The target was a MADS-box domain-containing protein, from a family of DNA-binding transcription factors. Its site consisted of a beta strand available for backbone pairing and the helices around it.

Target sequence: MDDPNNNDFDNDDSSVTTTPSKNSGRKKIKIEYIQDKNRRHITFSKRKAGIMKKAYELSTLTGTQVLLLIVSETGLVYTFTTPKLQPMVTKPEGKNLIQTCLNAPDPVPNDPPPSSVSH

The starting minibinder, 92 residues long: SLYSLEELIEIAKKYGLDISEDEKGNIIVSLIGNPDEDAIIAPNPIPENSKPPFVSIFFYKFDGRLLLGELSPVLKDGKIYYKLEIIDLDDQ

The predicted pose of the binder on its target:
């Protein structure tokens, strides 16, 4: 009996693999922040390309409208849109909204109303 | 590899891309022979006030392969250059 419930999800490829047993494209990595900066940047590039490919395939195969916005650790803004949604990232209003969000300070957590603290 | 606009136009032809500039200074990327199908407006160069640059992402087929293009402006020594990366998705 196959054990599909215990198999991890098919992660995008990473250069980090287990033993050199020729593993196919299935690499079981723990999904957590990668501390080594070089490995993190390589993983970002590979995972970004994989997500972009999946978005292209989904939109092409099914006619689904897709907007994908990815901002790298170094602040580069990568966008993919299906043609109908392209204005969201090419018009000044859309570009300005994206840049405003990226320039804003990190949002503070929504606090409970201050009156609850003053009890 | 950083390219001037003129260099970018010539290099892009090798990848099947026609690159031009619109009236507002935006970079337009299209397929050679199908200019209306994949017209993509690339972001203008990085504003002086340090907004992060946008990378234009586009997909196309060339020479039988599915390619992902990434195009961004780079300000260097007060002059605008362009970075073009072409990723072969069939090799992923």
């Amino acid at each position: 009996m196959d054990d599909p419930n215990n198999n991890d999800f098919d992660n995008d490829d990473s250069s980090v693999t287990t033993t050199p047993s020729k593993n196919s494209g299935r690499k079981k990595i723990k999904i957590e922040y990668i501390q080594d900066k070089n490995r993190r940047h390589i993983t970002f590039s590979k995972r970004k390309a994989g997500i972009m490919k999946k978005a292209y395939e989904l939109s092409t195969l099914t006619g689904t409208q897709v907007l994908l916005l990815i901002v790298s650790e170094t602040g580069l803004v990568y966008t993919f849109t299906t043609p109908k949604l392209q204005p969201m990232v090419t018009k000044p209003e859309g570009k300005n909204l994206i840049q405003t969000c990226l320039n804003a300070p990190d949002p503070v957590p929504n606090d409970p109303p201050p009156s609850s603290v003053s009890h | 590899s950083l390219y001037s606009l003129e260099e970018l136009i010539e290099i892009a032809k090798k990848y099947g891309l026609d690159i031009s500039e619109d009236e507002k200074g935006n970079i337009i990327v299209s397929l050679i022979g199908n200019p209306d199908e994949d017209a993509i407006i690339a972001p203008n160069p990085i504003p002086e006030n340090s907004k992060p640059p946008f990378v234009s992402i586009f997909f196309y087929k060339f020479d039988g392969r599915l390619l992902l293009g990434e195009l961004s402006p780079v300000l260097k020594d007060g002059k605008i250059y362009y970075k073009l990366e072409i990723i072969d998705l069939d090799d992923q």

Every structure and binding outcome here was computed, and none was measured.

At first, the binder's fourth strand paired with target Val77 and rested Ile57 and Phe59 on a hydrophobic patch around target Met52 and Phe80. Each round mutated the template, meaning the best binder so far, which was replaced only when a variant scored above it.

Round 1 tried Phe59Val + Leu68Trp. Phe59 had lain against target Met52, Tyr56 and Phe80, while Leu68 grazed target Ala49 and Met52. Predicted binding was reduced. No reliable pose emerged, so any hole left by valine or crowding from tryptophan is conjecture.

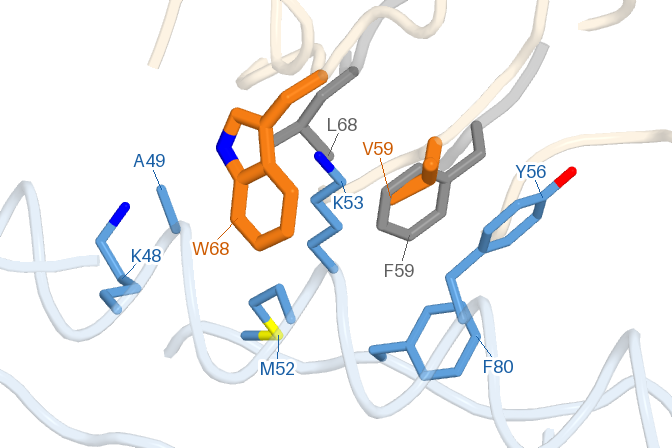
Phe59Val + Leu68Trp near target Met52, Tyr56 and Phe80, with old side chains gray, new ones orange and target residues blue. Dashes in these pictures mark polar contacts in a single prediction; the text follows the consensus of the predictions, so the two can differ.

Round 2 combined Phe54Leu + Val55Phe + Gln92Tyr. Phe54 had nestled among target Val77, Lys95, Ile98 and Gln99, Val55 paired with target Val77 and touched Tyr78, and Gln92 skimmed target Ala49. The calculation disfavored the trio. It could not place the binder with confidence, perhaps because two neighbors on the pairing strand had changed shape.

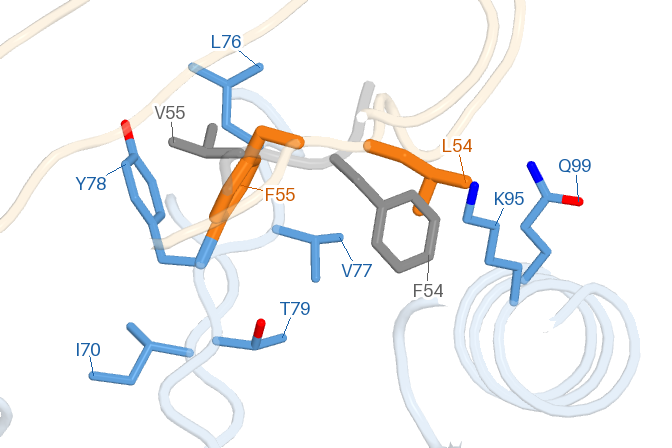
Phe54Leu + Val55Phe beside target Val77, Tyr78 and Lys95.

Round 3 brought Ala39Gly + Ile57Ala. Ala39 had brushed target Gln86, and Ile57 contacted target Met52, Tyr78, Thr79 and Phe80. The modelled interface improved, making this the template. Gly39 had no stable partner and Ala57 only light contacts, but the binder shifted: Ile46 reached target Thr90 and Asn49 hydrogen-bonded to target Lys95, while packing against target Gly75 and Leu76 was lost. Less bulk may have allowed a better overall fit.

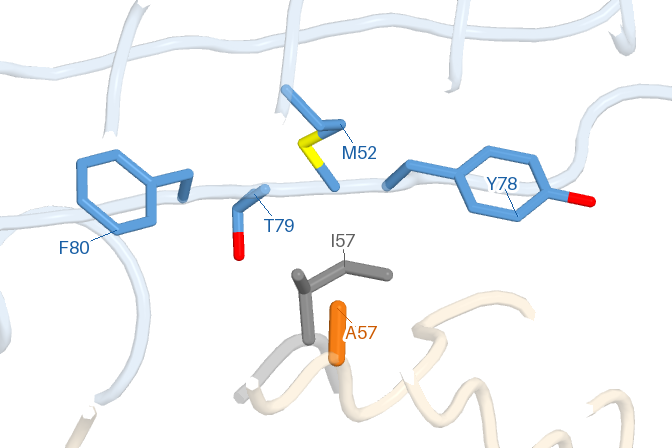
Ile57Ala facing target Met52, Tyr78, Thr79 and Phe80.

Round 4 tested Ile46Tyr + Phe59Pro. Ile46 had touched target Gln86 and Thr90, and Phe59 still covered the hydrophobic patch. The pair scored above the template and was kept. Tyr46 grazed target Lys95, and Pro59 held target Tyr56 and Phe80. The pose moved again, trading away Asn49's hydrogen bond and adding a backbone bond from Val55 to target Thr79. Longer strand pairing plausibly helped, though neither mutation was tested alone.

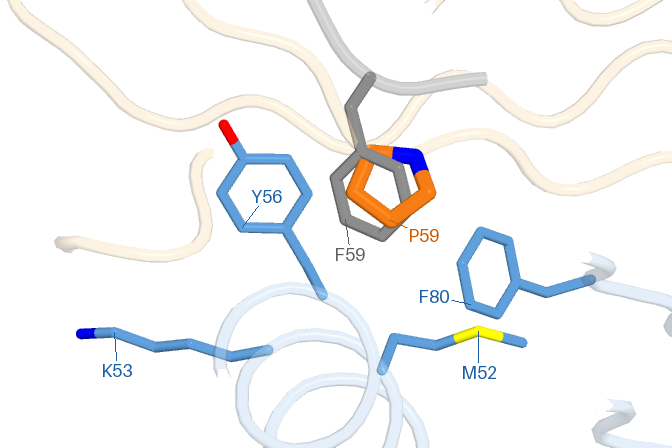
Phe59Pro beside target Met52, Tyr56 and Phe80.

In round 5, Leu66Met + Leu89Glu replaced two leucines at target Lys53, the first also touching target Tyr56 and the second Ala49. Predicted binding was sharply reduced. Both new residues kept those partners, so the contacts leave the drop unexplained. Glutamate may have been a poor match for the nonpolar surface offered by alanine and the stem of lysine.

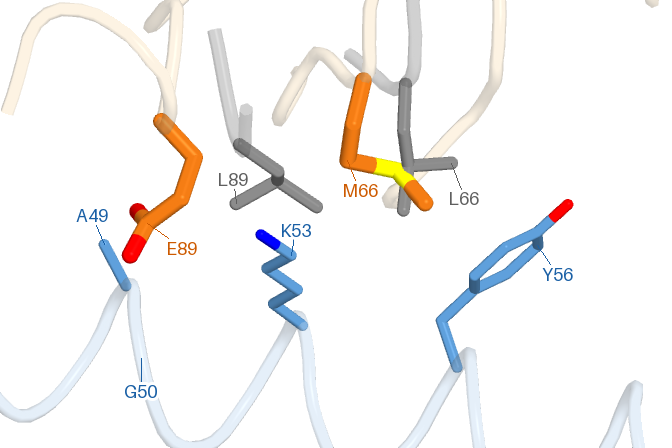
Leu66Met + Leu89Glu against target Ala49, Lys53 and Tyr56.

Round 6 made a single mutation, Ala42Pro, at a third-strand position in faint contact with target Gln86. It scored below the template. Proline sat more firmly against that glutamine, but it lacks a backbone NH and may have strained the strand.

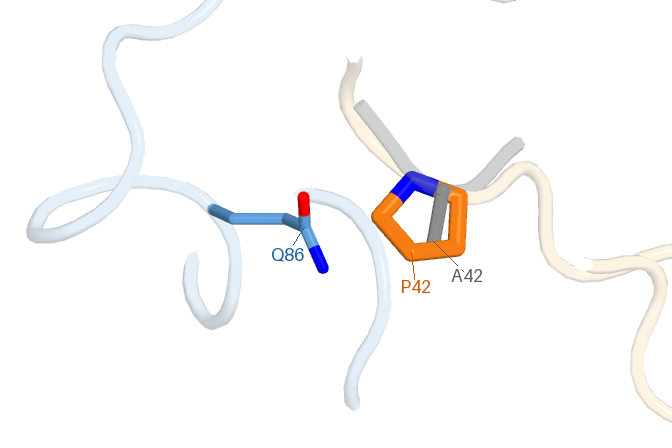
Ala42Pro next to target Gln86.

Round 7 introduced Pro53Gln where proline had leaned on target Leu76 and paired with the backbone of Val77. Predicted binding improved, and the mutation was carried forward. Glutamine kept both interactions, while binder Phe54 lost touch with target Thr79. No new contact explains the gain, but glutamine may adopt strand geometry more easily.

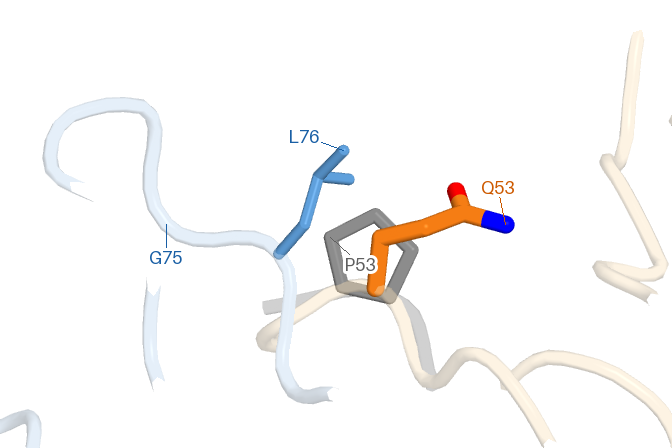
Pro53Gln alongside target Gly75 and Leu76.

Round 8 tried Tyr46Trp + Phe58Val + Leu89Val. By now Tyr46 touched target Lys95 and hydrogen-bonded to Asn96. Phe58 skimmed target Phe80, and Leu89 lay on target Ala49 and Lys53, with a backbone bond to the lysine. The calculation strongly disfavored this set. Without a dependable pose, the cause could not be traced.

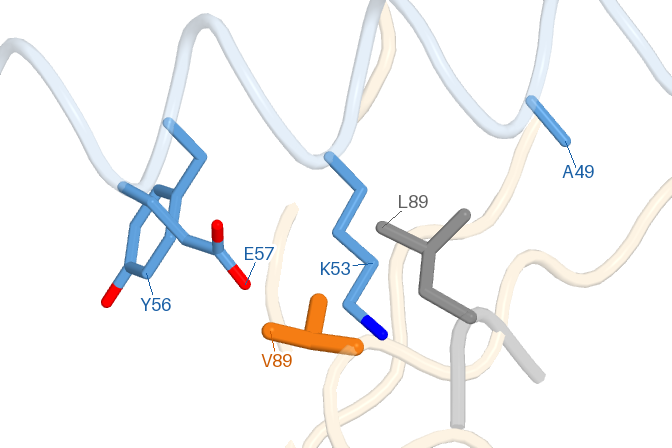
Leu89Val near target Ala49, Lys53 and Tyr56.

Round 9 paired Pro52Arg + Phe54Ser. Pro52 had contacted target Val77, Gln99 and Leu102, and Phe54 target Val77, Lys95 and Ile98. Predicted binding was essentially unchanged, so the template stayed. Arg52 hydrogen-bonded to target Asn103 and the backbone of Leu102, whereas Ser54 made only glancing contacts. New polar bonds may have offset lost aromatic packing.

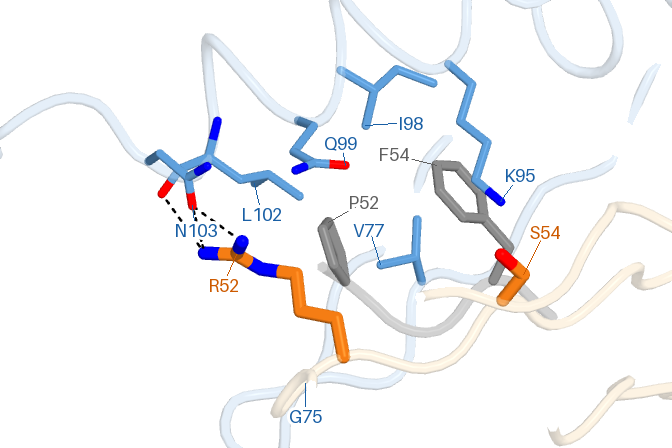
Pro52Arg + Phe54Ser among target Val77, Lys95, Leu102 and Asn103.

Round 10 tested Ile28Ala + Pro52Arg, changing the same proline along with a second-strand residue that had no lasting target contact. The variant scored about level with the template and was set aside. Arg52 again bonded to target Leu102 and Asn103, and its backbone bonded to Gln99. Either these bonds added little, or trimming Ile28 carried a cost within the binder's fold.

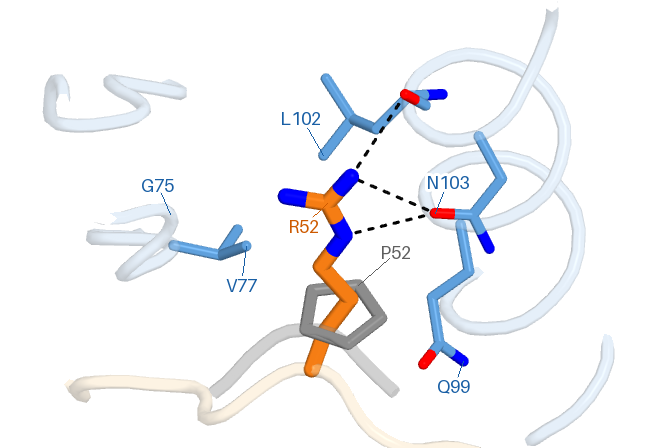
Pro52Arg with target Gln99, Leu102 and Asn103.

Round 11 combined Lys51Glu + Leu89Phe + Gln92His. Lys51 had rested on target Gln99, Leu89 on target Ala49 and Lys53, and Gln92 on that same alanine. The modelled interface deteriorated badly. Glu51 made a backbone bond to target Gln99, His92 disengaged, and Phe89 reached target Met52 but lost the backbone bond to Lys53. The larger ring might have displaced the binder's tail, though the other mutations could share the blame.

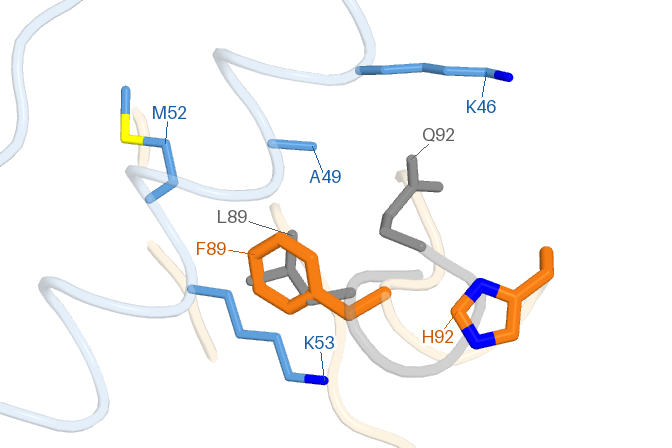
Leu89Phe + Gln92His by target Ala49, Met52 and Lys53.

In round 12 came Ile41Val + Val55Ser. Ile41 had pressed against target Gln86 and Thr90, while Val55 paired with target Val77 and Thr79 and touched Tyr78. The pair was predicted to diminish binding greatly. Backbone bonds survived at both positions, but position 41 lost its packing, binder Glu70 left target Tyr78, and Gln92 left target Ala49. Those bonds apparently needed hydrophobic support.

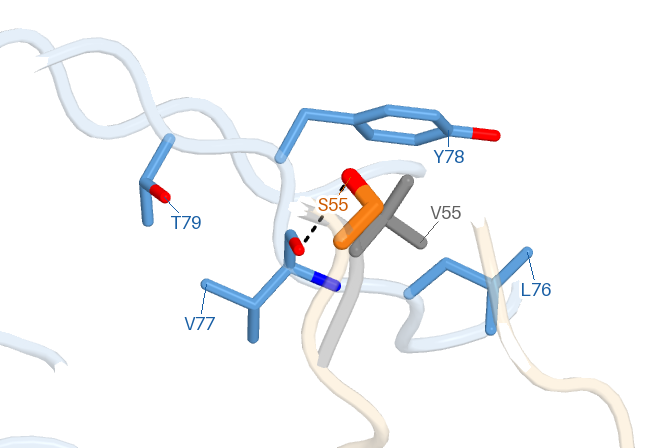
Val55Ser across from target Val77, Tyr78 and Thr79.

Round 13 applied Ala57Leu + Leu68Gln to two residues touching target Met52, with Ala57 also paired to target Thr79. It scored below the template. Leu57 added contacts with target Tyr78 and Thr79, Gln68 stayed on the methionine, and binder Glu70 lost the tyrosine. Crowding at 57 would fit round 3, but a polar amide against methionine is an equally plausible cost.

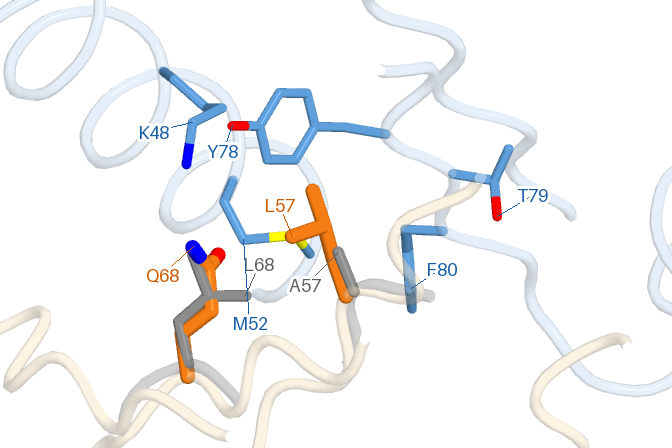
Ala57Leu + Leu68Gln around target Met52, Tyr78 and Thr79.

Round 14 tried Lys51Asp + Phe58Gly, replacing a contact with target Gln99 and a marginal one with target Phe80. Predicted binding fell steeply. Neither new residue held the target, and the binder shifted, breaking the backbone bonds from Val55 and Ala57 to target Thr79, although Ser56 gained a bond there. Flexible glycine may have loosened the pairing strand.

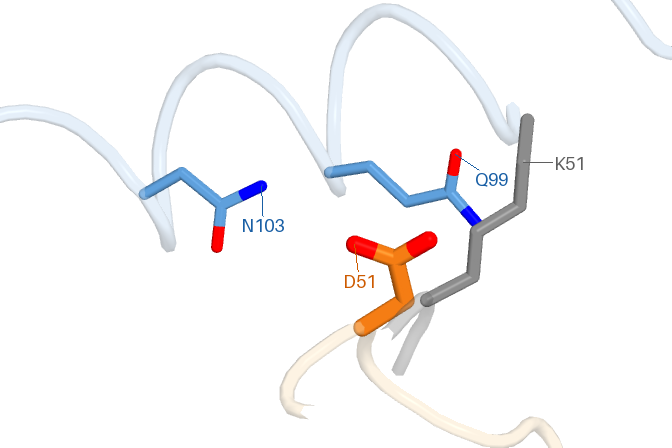
Lys51Asp near target Gln99 and Asn103.

Round 15 brought Gly39Val + Pro52Arg + Ser56Phe. Gly39's backbone had bonded to target Gln86, Pro52 touched target Val77, Gln99 and Leu102, and Ser56 brushed target Thr79. The calculation favored the combination, which became the template. Val39 kept its bond, Arg52 bonded to target Leu102 and Asn103, and Phe56 grazed target Thr79, Val89 and Thr90. Binder Phe54 also gained target Thr79 and Gln99. Since earlier arginine variants had only tied, the accompanying mutations probably mattered.

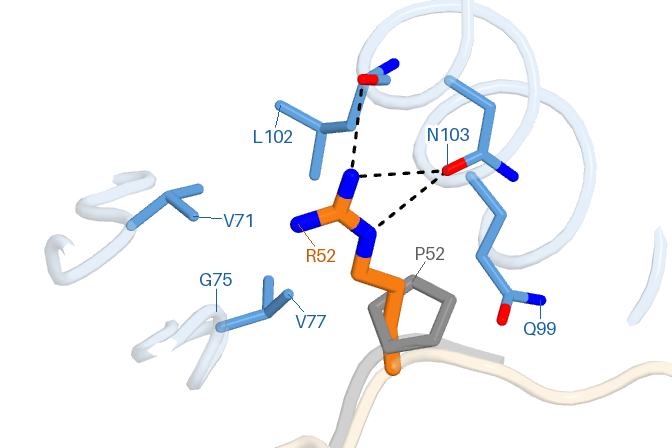
Pro52Arg beside target Val77, Leu102 and Asn103.

Round 16 tested Ile40Pro + Leu89Thr. Ile40 had just reached target Gln86, and Leu89 still lay on target Ala49 and Lys53. The variant scored far below the template. Thr89 lost the alanine, while binder Ile41 and Pro43 lost their packing against target Gln86 and Thr90, respectively. Both a distorted third strand and a smaller, more polar tail residue could have contributed.

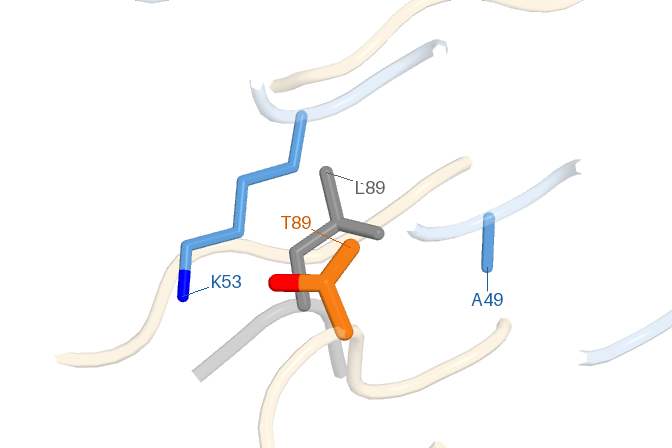
Leu89Thr facing target Ala49 and Lys53.

The best design came from round 15, with predicted binding far above the start. Relative to that start, it carried Ala39Val + Ile46Tyr + Pro52Arg + Pro53Gln + Ser56Phe + Ile57Ala + Phe59Pro, and its interface was modelled with confidence.

Final sequence: SLYSLEELIEIAKKYGLDISEDEKGNIIVSLIGNPDEDVIIAPNPYPENSKRQFVFAFPYKFDGRLLLGELSPVLKDGKIYYKLEIIDLDDQ

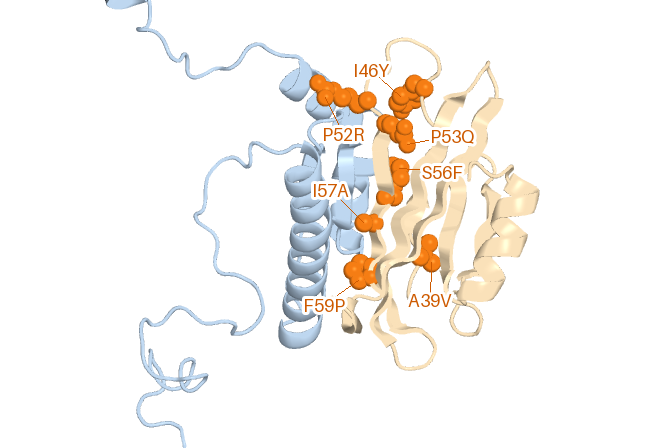
The final complex, with the target pale blue, the binder pale orange and side chains that differ from the start as orange spheres.

For this target, the predictions favored a binder strand whose positions 53, 55 and 57 paired with the backbone of target Val77 and Thr79. Glutamine over proline at 53 was the only gain isolated to one mutation, so the other preferences are less certain. They pointed to valine at 55, a small alanine at 57, and proline at 59 against target Tyr56 and Phe80.

Around that strand, the favored binder kept leucines at 66, 68 and 89 on the target helix bearing Met52 and Lys53, Ile41 on target Gln86, and Phe54 near target Ile98. Polar contacts completed the interface, with Arg52 reaching target Leu102 and Asn103, and Glu70 and Asp90 forming salt bridges with target Lys48 and Lys53. The predictions argued against proline in the binder's third strand, loss of phenylalanine at 58, acidic residues at 51 and polar ones at 55 or 68. Above all, they favored keeping Leu89, since every variant that replaced it scored far lower, though always in company with other mutations.